# Side-chain edits in an antibody Fv modelled against a GFA family protein

The target is a GFA family protein from Alphaproteobacteria, possibly a single domain of a longer chain. The site is a surface of strands and loops with a short acidic helical segment. The binder is an antibody Fv with a heavy chain (HC) and a light chain (LC), each numbered sequentially. None of these binders has been made or assayed, so all structures and binding effects are predictions.

Target sequence: MAQSRQGGCECGAVRYVVSGDPIVTYACHCTICQSQSGSAFGLAIRIHAEDFQISSGELKSFTRQADSGQTFTNSFCPDCGTRIHHKPSKSAGHLSLKPGTLDDTSWVKPTHHVFARSAQPWFIFPEDSQVFDTVPSDRSWITGK

Starting design: VH: QVQLVQSGAEVKKPGSSVKVSCKASGGTLSSSFISWVRQAPGQGLEWMGWIYRRNGATNYAQKFQGRVIITADESSNTAYMELNSLKSEDTAVYYCAKYEQDEETPGGIYSGTNLDIWGQGTMVTVSS VL: DIVLTQTPLSLPVSLGDQASISCRSSQSLVKSKGNTQLHWYLQKPGQSPKLLIYKVSNRFSGVPDRFSGSGSGTDFTLKISRVEAEDLGVYFCSQGNLESPTTFGAGTKLELK

Folding the sequences together gives this model.
Amino acid sequence: MAQSRQGGCECGAVRYVVSGDPIVTYACHCTICQSQSGSAFGLAIRIHAEDFQISSGELKSFTRQADSGQTFTNSFCPDCGTRIHHKPSKSAGHLSLKPGTLDDTSWVKPTHHVFARSAQPWFIFPEDSQVFDTVPSDRSWITGK
Amino acid sequence: QVQLVQSGAEVKKPGSSVKVSCKASGGTLSSSFISWVRQAPGQGLEWMGWIYRRNGATNYAQKFQGRVIITADESSNTAYMELNSLKSEDTAVYYCAKYEQDEETPGGIYSGTNLDIWGQGTMVTVSS
Amino acid sequence: DIVLTQTPLSLPVSLGDQASISCRSSQSLVKSKGNTQLHWYLQKPGQSPKLLIYKVSNRFSGVPDRFSGSGSGTDFTLKISRVEAEDLGVYFCSQGNLESPTTFGAGTKLELK
Repeated sequence: MAQSRQGGCECGAVRYVVSGDPIVTYACHCTICQSQSGSAFGLAIRIHAEDFQISSGELKSFTRQADSGQTFTNSFCPDCGTRIHHKPSKSAGHLSLKPGTLDDTSWVKPTHHVFARSAQPWFIFPEDSQVFDTVPSDRSWITGK
Repeated sequence: QVQLVQSGAEVKKPGSSVKVSCKASGGTLSSSFISWVRQAPGQGLEWMGWIYRRNGATNYAQKFQGRVIITADESSNTAYMELNSLKSEDTAVYYCAKYEQDEETPGGIYSGTNLDIWGQGTMVTVSS
Repeated sequence: DIVLTQTPLSLPVSLGDQASISCRSSQSLVKSKGNTQLHWYLQKPGQSPKLLIYKVSNRFSGVPDRFSGSGSGTDFTLKISRVEAEDLGVYFCSQGNLESPTTFGAGTKLELK
């Protein structure tokens, strides 16, 4: 049965609801995601953008261009800087939520690890996950088709 | 304009269940959230919960958790509210109502909680 | 749950009077600037509630300009500049967002003296 989940930024100024189950929960080990997260990898939940609703406050956004020519729009709390999600231009209608911003994170477990070729050498991949040097050749893992 | 048309009045015995329907007519219901609100005779309004019609996600008021089941059928443009283990204090008019969805921005969809379209109401009487 | 307290509970008027209804919340409704989910409804006898004012001060489509809303934080007001017969009924304020319970005030009955 589909669930609704709640979350927000660290300071509480921005709150949101995500309705329904994610398409995929994934970890990206590329060096850009390491830099943007300030961590060993970027953890994300891919969802339909229409399933994400701001319930309080406002996000600020910026757009950066990747080497592929695709743009990514990153949205964050302007008061505390907490990043909430990003939207890739070539996957209109989807976004990747930063699941550390959920009120309950206990169910968040990535099934896919991408760009593992640049993963930190101390990182140990769970046995039940799918690990890829870059990305799966078929996009169905992140589009849900 | 979309209208919300509810099923007819019901008389129920204590301990039974009721299922009220709420059908959108006059167009496709583009808003994904439907709320249920009840009003006991001579009383104010009490929110019961909402459903996100696109995928069936729900949020229930704590008072009704475990007794209320809100569902939707996208193919028929109909939402349902089922209330179980009825008591005499459940005698009320039951309304479905639509939230107004505000606007899409780069940061997301801003949703209001203003209920802009209400069904006509369904009287449910619980008596022995 | 956030409690909304309306005053008065009954407001007798003559047609043409100015009317003012108060709604006070148990907690501040401003979590971020400019987006307060405080709304007003009118329920006429035998009818469903109808939206009048949304987000404190915005008149819903078709609502006459004699209705106005104002307020911030915990204190909100609905005003009717000249009461007409069609304005009689019970007024409710409400608040909520998608993640927490929607709550309603107990209502204010606008009625003839």

In the starting model, CDR-H2 lies against target S19, E50 and D51, CDR-H3 runs beside target Q53 to L59, and CDR-L3 meets target Q6, R15 and V17. Each variant is built on and compared with the baseline, the best design up to that point.

## 1. HC F33M and HC G107R

HC F33M with HC G107R has a strongly unfavorable predicted effect on binding. In the baseline, HC F33 in CDR-H1 rests on target Q53, and the backbone of HC G107 in CDR-H3 hydrogen-bonds to target H85. The variant has no reliable pose, so its contacts are unknown. Arginine may crowd a loop that relies on glycine's small size.

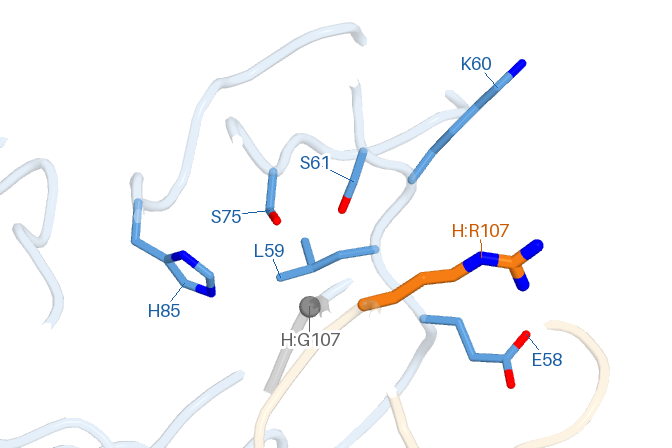
HC G107R near target S61 and H85, with the old side chain in gray, the new one in orange and target residues in blue. Dashes in these pictures mark polar contacts in a single prediction; the text counts only contacts that most of the models share.

## 2. HC Y110T and LC L98P

With HC Y110T and LC L98P, engagement with the target likely fades sharply. HC Y110 in CDR-H3 covers target I54 and E58 and hydrogen-bonds to the backbone of L59, while LC L98 in CDR-L3 contacts target V17 and Q53. Threonine has less reach and proline restricts the backbone, either of which could explain why the Fv cannot be placed with confidence.

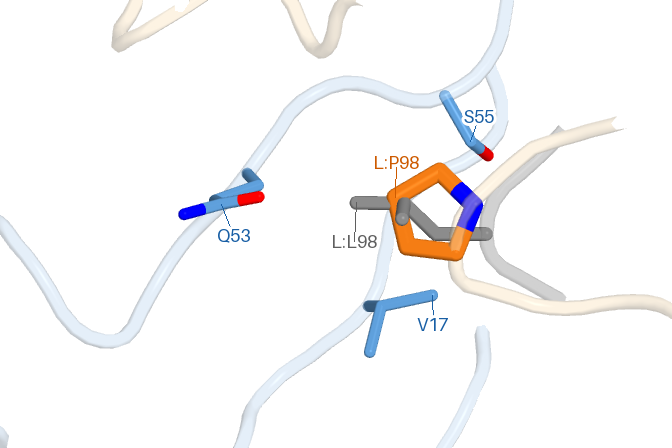
LC L98P beside target V17, Q53 and S55.

## 3. HC F33M and HC G107L

HC F33M and HC G107L leave the modelled hold on the target far looser than the baseline's. No dependable pose emerges. Both a charged and a nonpolar replacement for HC G107 have now fared poorly, but each accompanies HC F33M, so losing the ring against target Q53 is an equally plausible cause.

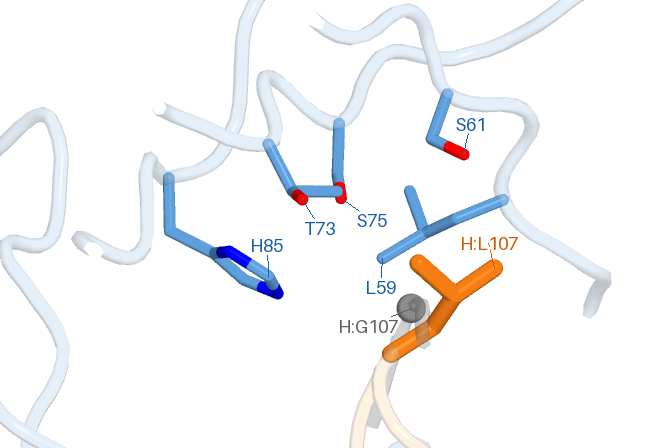
HC G107L near target L59, S61 and H85.

## 4. HC A57K and HC N59S

For HC A57K with HC N59S, both in CDR-H2, the computed verdict on binding is very unfavorable. HC A57 nestles against target A2, Q3, S4 and S19, whereas HC N59 only grazes S4. A charged lysine may suit this uncharged patch poorly, although the pose is too uncertain to show it.

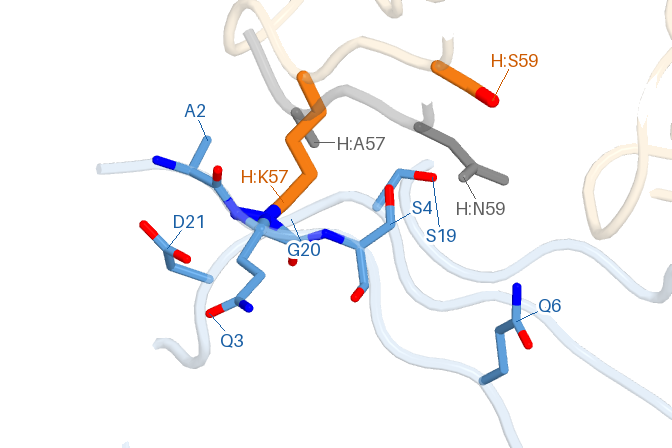
HC A57K and HC N59S near target A2, Q3, S4 and S19.

## 5. HC N55H and HC N59A

Modelling HC N55H with HC N59A suggests much poorer binding. The amide of HC N55 in CDR-H2 hydrogen-bonds to the backbone of target S19, and a histidine ring may not reproduce that geometry. With no credible pose, this cannot be separated from the effect of trimming HC N59.

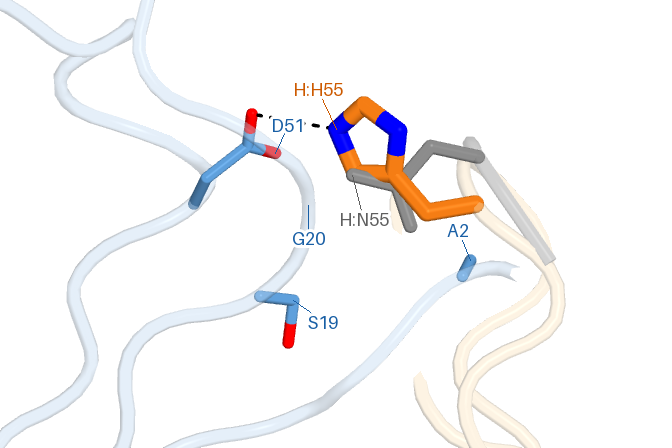
HC N55H beside target S19, G20 and D51.

## 6. HC G56V and HC Y110V

The expected effect of HC G56V with HC Y110V is a large loss of binding. HC G56 merely brushes target A2, but a branched residue could strain CDR-H2. Valine at HC 110 also lacks the hydroxyl that reaches the backbone of target L59. The variant's placement remains unresolved.

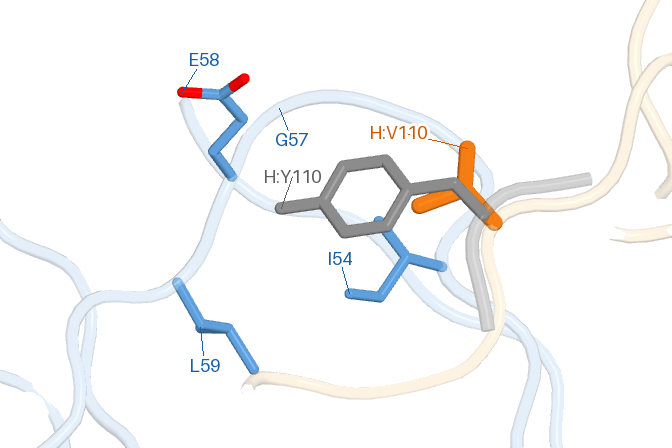
HC Y110V near target I54, G57, E58 and L59.

## 7. HC R54K and HC Y110E

The HC R54K, HC Y110E variant likely engages the target far more weakly. HC R54 in CDR-H2 lies on target H48 and E50 and forms salt bridges with E50 and D51. Lysine keeps the charge but lacks arginine's broad hydrogen-bonding group, and glutamate at HC 110 may be repelled by target E58. No trustworthy pose is available to check either inference.

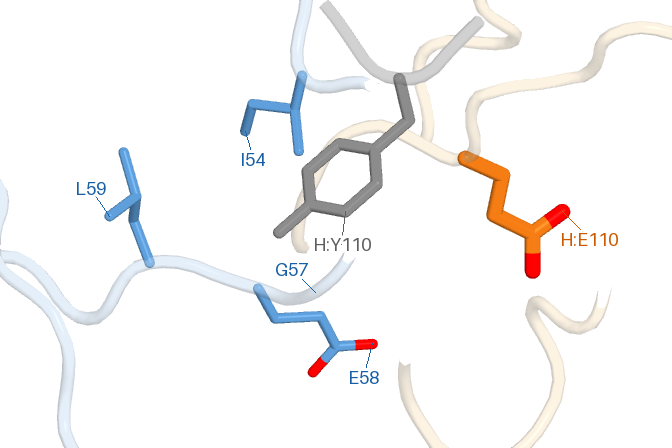
HC Y110E, with the variant laid onto the baseline's pose, near target I54, E58 and L59.

## 8. HC A57Y and HC Y110R

HC A57Y and HC Y110R leave the predicted hold on the target tighter. HC Y57 keeps alanine's contacts, extends to target G20 and hydrogen-bonds to both the backbone and side chain of D21. HC R110 trades tyrosine's contacts for a hydrogen bond to the backbone of target G57. Elsewhere, HC N55 gains a hydrogen bond to target D51, and HC P106 loses its backbone bond to target K87.

The wider CDR-H2 footprint may help, as may a positive charge near target E58, although no salt bridge appears there. Neither edit can be credited alone, and both pass into the new baseline.

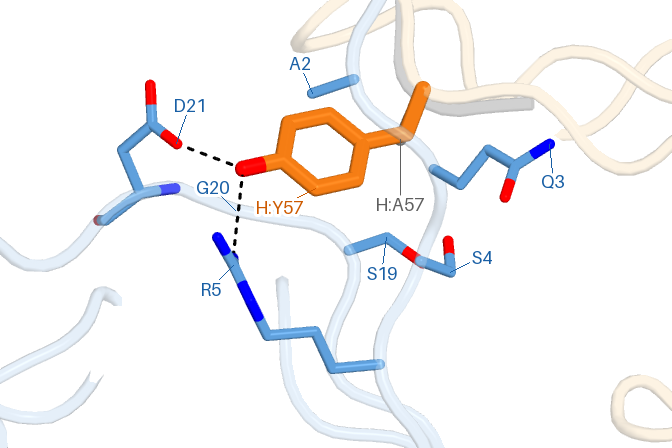
HC A57Y among target A2, S4, S19, G20 and D21.

## 9. HC Y52N and LC K33N

The prediction for HC Y52N with LC K33N is unfavorable for binding. HC Y52 in CDR-H2 packs against target S19 and D51 and hydrogen-bonds to D51 and the backbone of E50. Asparagine bonds only to S19, through both its backbone and side chain. HC F33 and HC W50 close in on S19, perhaps too little to offset the lost acidic partners. LC 33 in CDR-L1 has no persistent contact in either form, and the baseline stands.

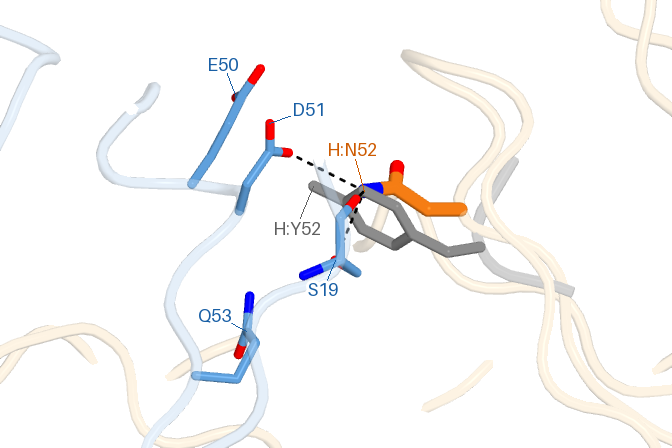
HC Y52N near target S19, E50 and D51.

## 10. HC P106N and HC I109M

Modelling HC P106N with HC I109M points to much weaker binding. HC P106 has no lasting contact in this baseline, but HC I109 touches target E50 and pairs backbone to backbone with I54. Replacing proline and a branched residue with more flexible ones may loosen CDR-H3, which would fit the absence of a well-defined pose.

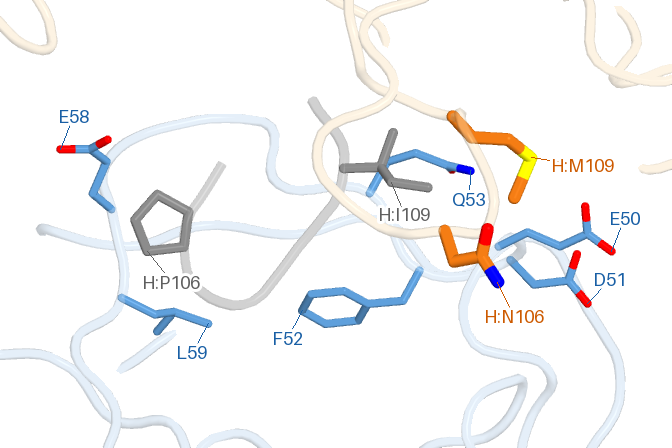
HC I109M and HC P106N, with the variant laid onto the baseline's pose, near target E50, Q53 and L59.

## 11. HC Y52N and HC Y57V

HC Y52N with HC Y57V has a favorable predicted effect on binding. HC N52 again bonds to target S19, but now also packs against it and hydrogen-bonds to D51. HC V57 keeps target A2, S4 and S19 while releasing Q3, G20 and D21.

The pose shifts, bringing HC F33 and HC W50 onto target S19 and HC R54 closer against D51. HC R54 loses its salt bridge to target E50, and the backbone bonds from HC G107 to target H85 and from HC I109 to target I54 disappear. CDR-H3 now meets target Q53 and I54 through HC D102, and target L59 through HC I109.

Since HC Y52N also occurs in variant 9, its value appears to depend on context. Two smaller side chains may let CDR-H2 settle around target S19, though the LC edit in variant 9 clouds the comparison. Both edits join the baseline.

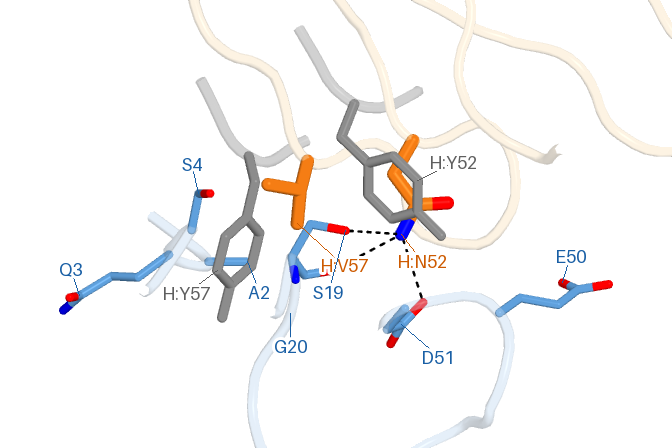
HC Y57V and HC Y52N near target A2, S4, S19 and D51.

## 12. HC Y99L and LC L98F

With HC Y99L and LC L98F, engagement likely drops steeply. HC 99 in CDR-H3 makes no stable contact before or after, and LC F98 touches target V17 and Q53 as leucine does. The pose nevertheless moves: HC R54 regains its salt bridge to target E50, while HC D102 loses Q53 and its bond to the backbone of I54. The edited residues' own contacts do not explain the result.

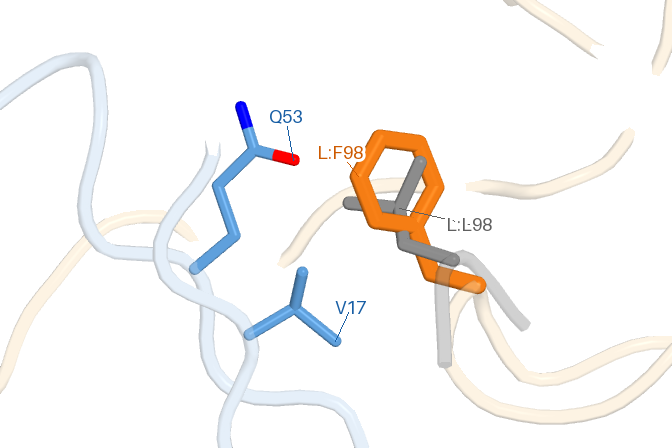
LC L98F against target V17 and Q53.

## 13. HC N55K and HC D102L

HC N55K and HC D102L leave the computed hold much looser, with no convincing pose. HC N55 links the backbone of target S19 to D51, a span for which lysine may be too long despite its complementary charge. Leucine at HC 102 cannot make aspartate's hydrogen bond to the backbone of target I54.

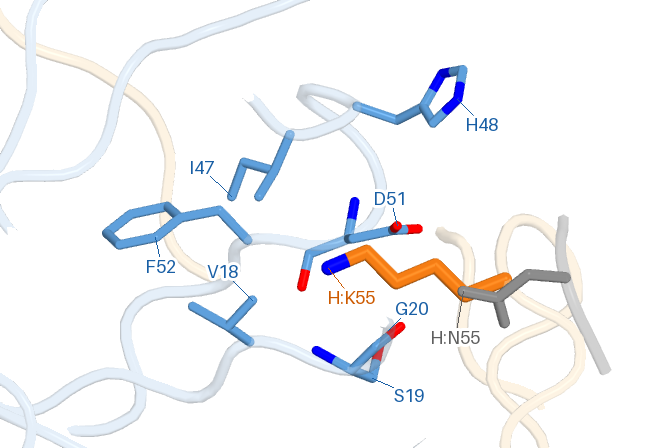
HC N55K, with the variant laid onto the baseline's pose, near target S19 and D51.

## 14. HC R110N and LC S100L

For HC R110N with LC S100L, the predicted verdict on binding is strongly unfavorable. HC R110 lies against target E58, a contact the shorter asparagine does not keep. LC S100 in CDR-L3 skims target Q6, and leucine finds no steady partner. LC S32 gains target A13, but HC D102 lets go of target Q53 and I54, suggesting that CDR-H3 is less well seated.

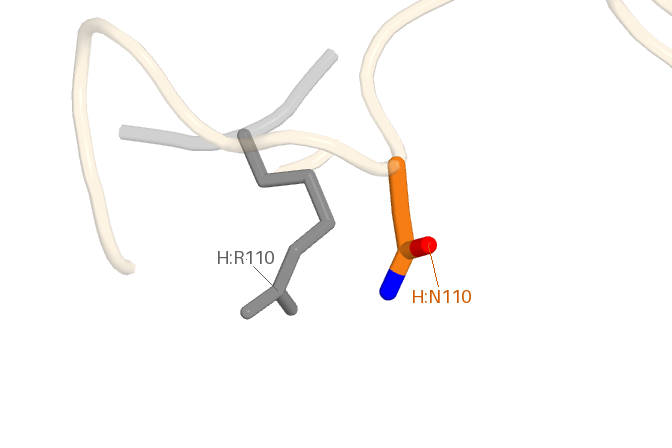
HC R110N, with the earlier binder laid onto the new pose and no target residue near enough to be drawn.

## 15. HC D102K and LC E99Q

Modelling HC D102K with LC E99Q suggests far poorer binding and yields no secure placement. LC E99 in CDR-L3 contacts target Q6 and V17, hydrogen-bonds to S55 and forms a salt bridge with R15. Glutamine would ease the like-charge approach to target D103 but forfeit that bridge. Lysine at HC 102 reverses the charge of a residue bonded to the backbone of target I54.

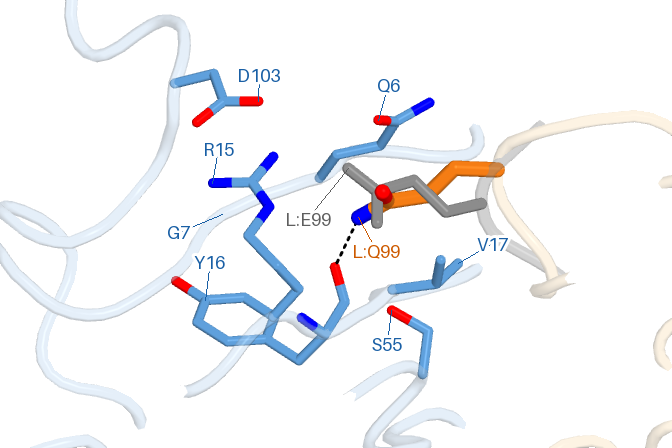
LC E99Q among target Q6, R15, V17, S55 and D103.

## 16. HC N55Y and LC L98Y

The expected effect of HC N55Y with LC L98Y is highly unfavorable for binding. Large rings replace the amide between target S19 and D51 and the leucine against target V17 and Q53. Crowding at either site is plausible, but the model settles on no clear pose.

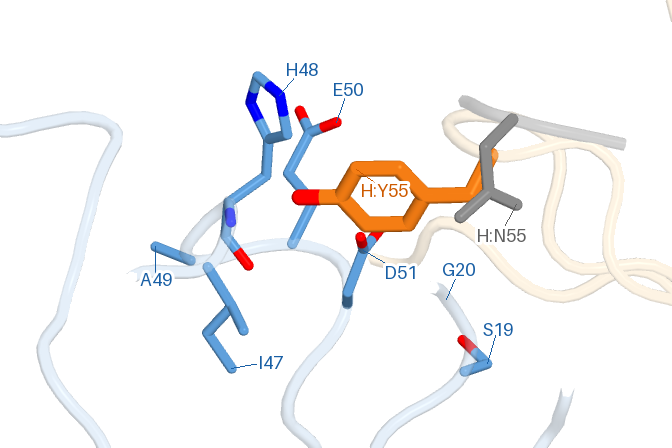
HC N55Y, with the variant laid onto the baseline's pose, near target S19, H48 and D51.

## 17. HC N55K and LC N97T

The HC N55K, LC N97T variant's engagement likely declines greatly, and its pose is again uncertain. LC N97 in CDR-L3 leans on target S55, where a branched threonine may fit differently. Every variant that replaces HC N55 fares poorly, which suggests that its compact amide matters, although it is never changed alone.

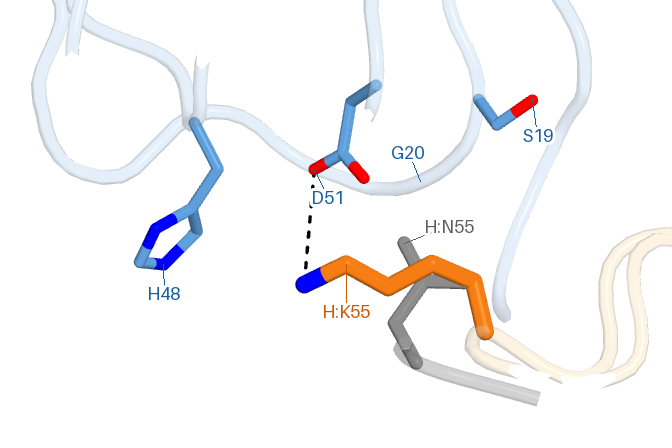
HC N55K beside target S19, H48 and D51.

## The best design and what the target favors

The best design is variant 11, which differs from the start by HC Y52N, HC A57V and HC Y110R. Its predicted binding is far better than the starting design's, and its interface is modelled with moderate confidence.

Final design: VH: QVQLVQSGAEVKKPGSSVKVSCKASGGTLSSSFISWVRQAPGQGLEWMGWINRRNGVTNYAQKFQGRVIITADESSNTAYMELNSLKSEDTAVYYCAKYEQDEETPGGIRSGTNLDIWGQGTMVTVSS VL: DIVLTQTPLSLPVSLGDQASISCRSSQSLVKSKGNTQLHWYLQKPGQSPKLLIYKVSNRFSGVPDRFSGSGSGTDFTLKISRVEAEDLGVYFCSQGNLESPTTFGAGTKLELK

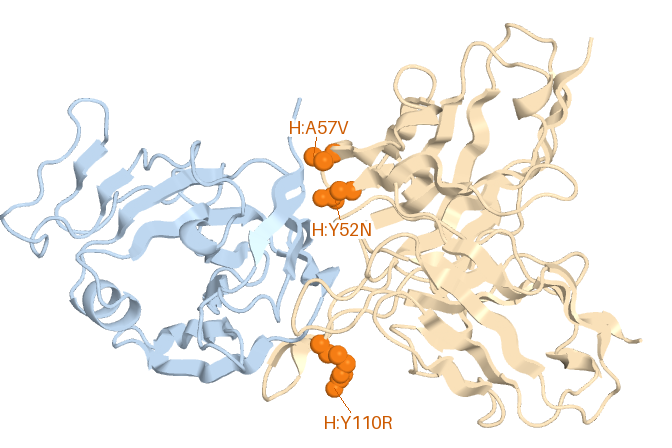
The final complex, with the target in pale blue, the binder in pale orange and side chains that differ from the start as orange spheres.

The predictions favor an interface centered on target S19 and D51. Compact amides at HC 52 and HC 55 hydrogen-bond to both, and arginine at HC 54 pairs with D51. Aromatic HC F33 and HC W50 flank S19, with a small nonpolar valine at HC 57 covering target A2 and S4.

Along target Q53 to S61, the favored CDR-H3 bonds to exposed backbone through aspartate at HC 102, glycine at HC 107 and isoleucine at HC 109, while arginine at HC 110 rests on target E58. CDR-L3 supplies leucine at LC 98 for target V17 and Q53, and glutamate at LC 99 for target R15.

Because every edit comes in a pair, the cautions are provisional. The predictions discourage larger residues at HC 55 and HC 107, rings at LC 98, short or acidic residues at HC 110, and removal of the carboxylates at HC 102 and LC 99.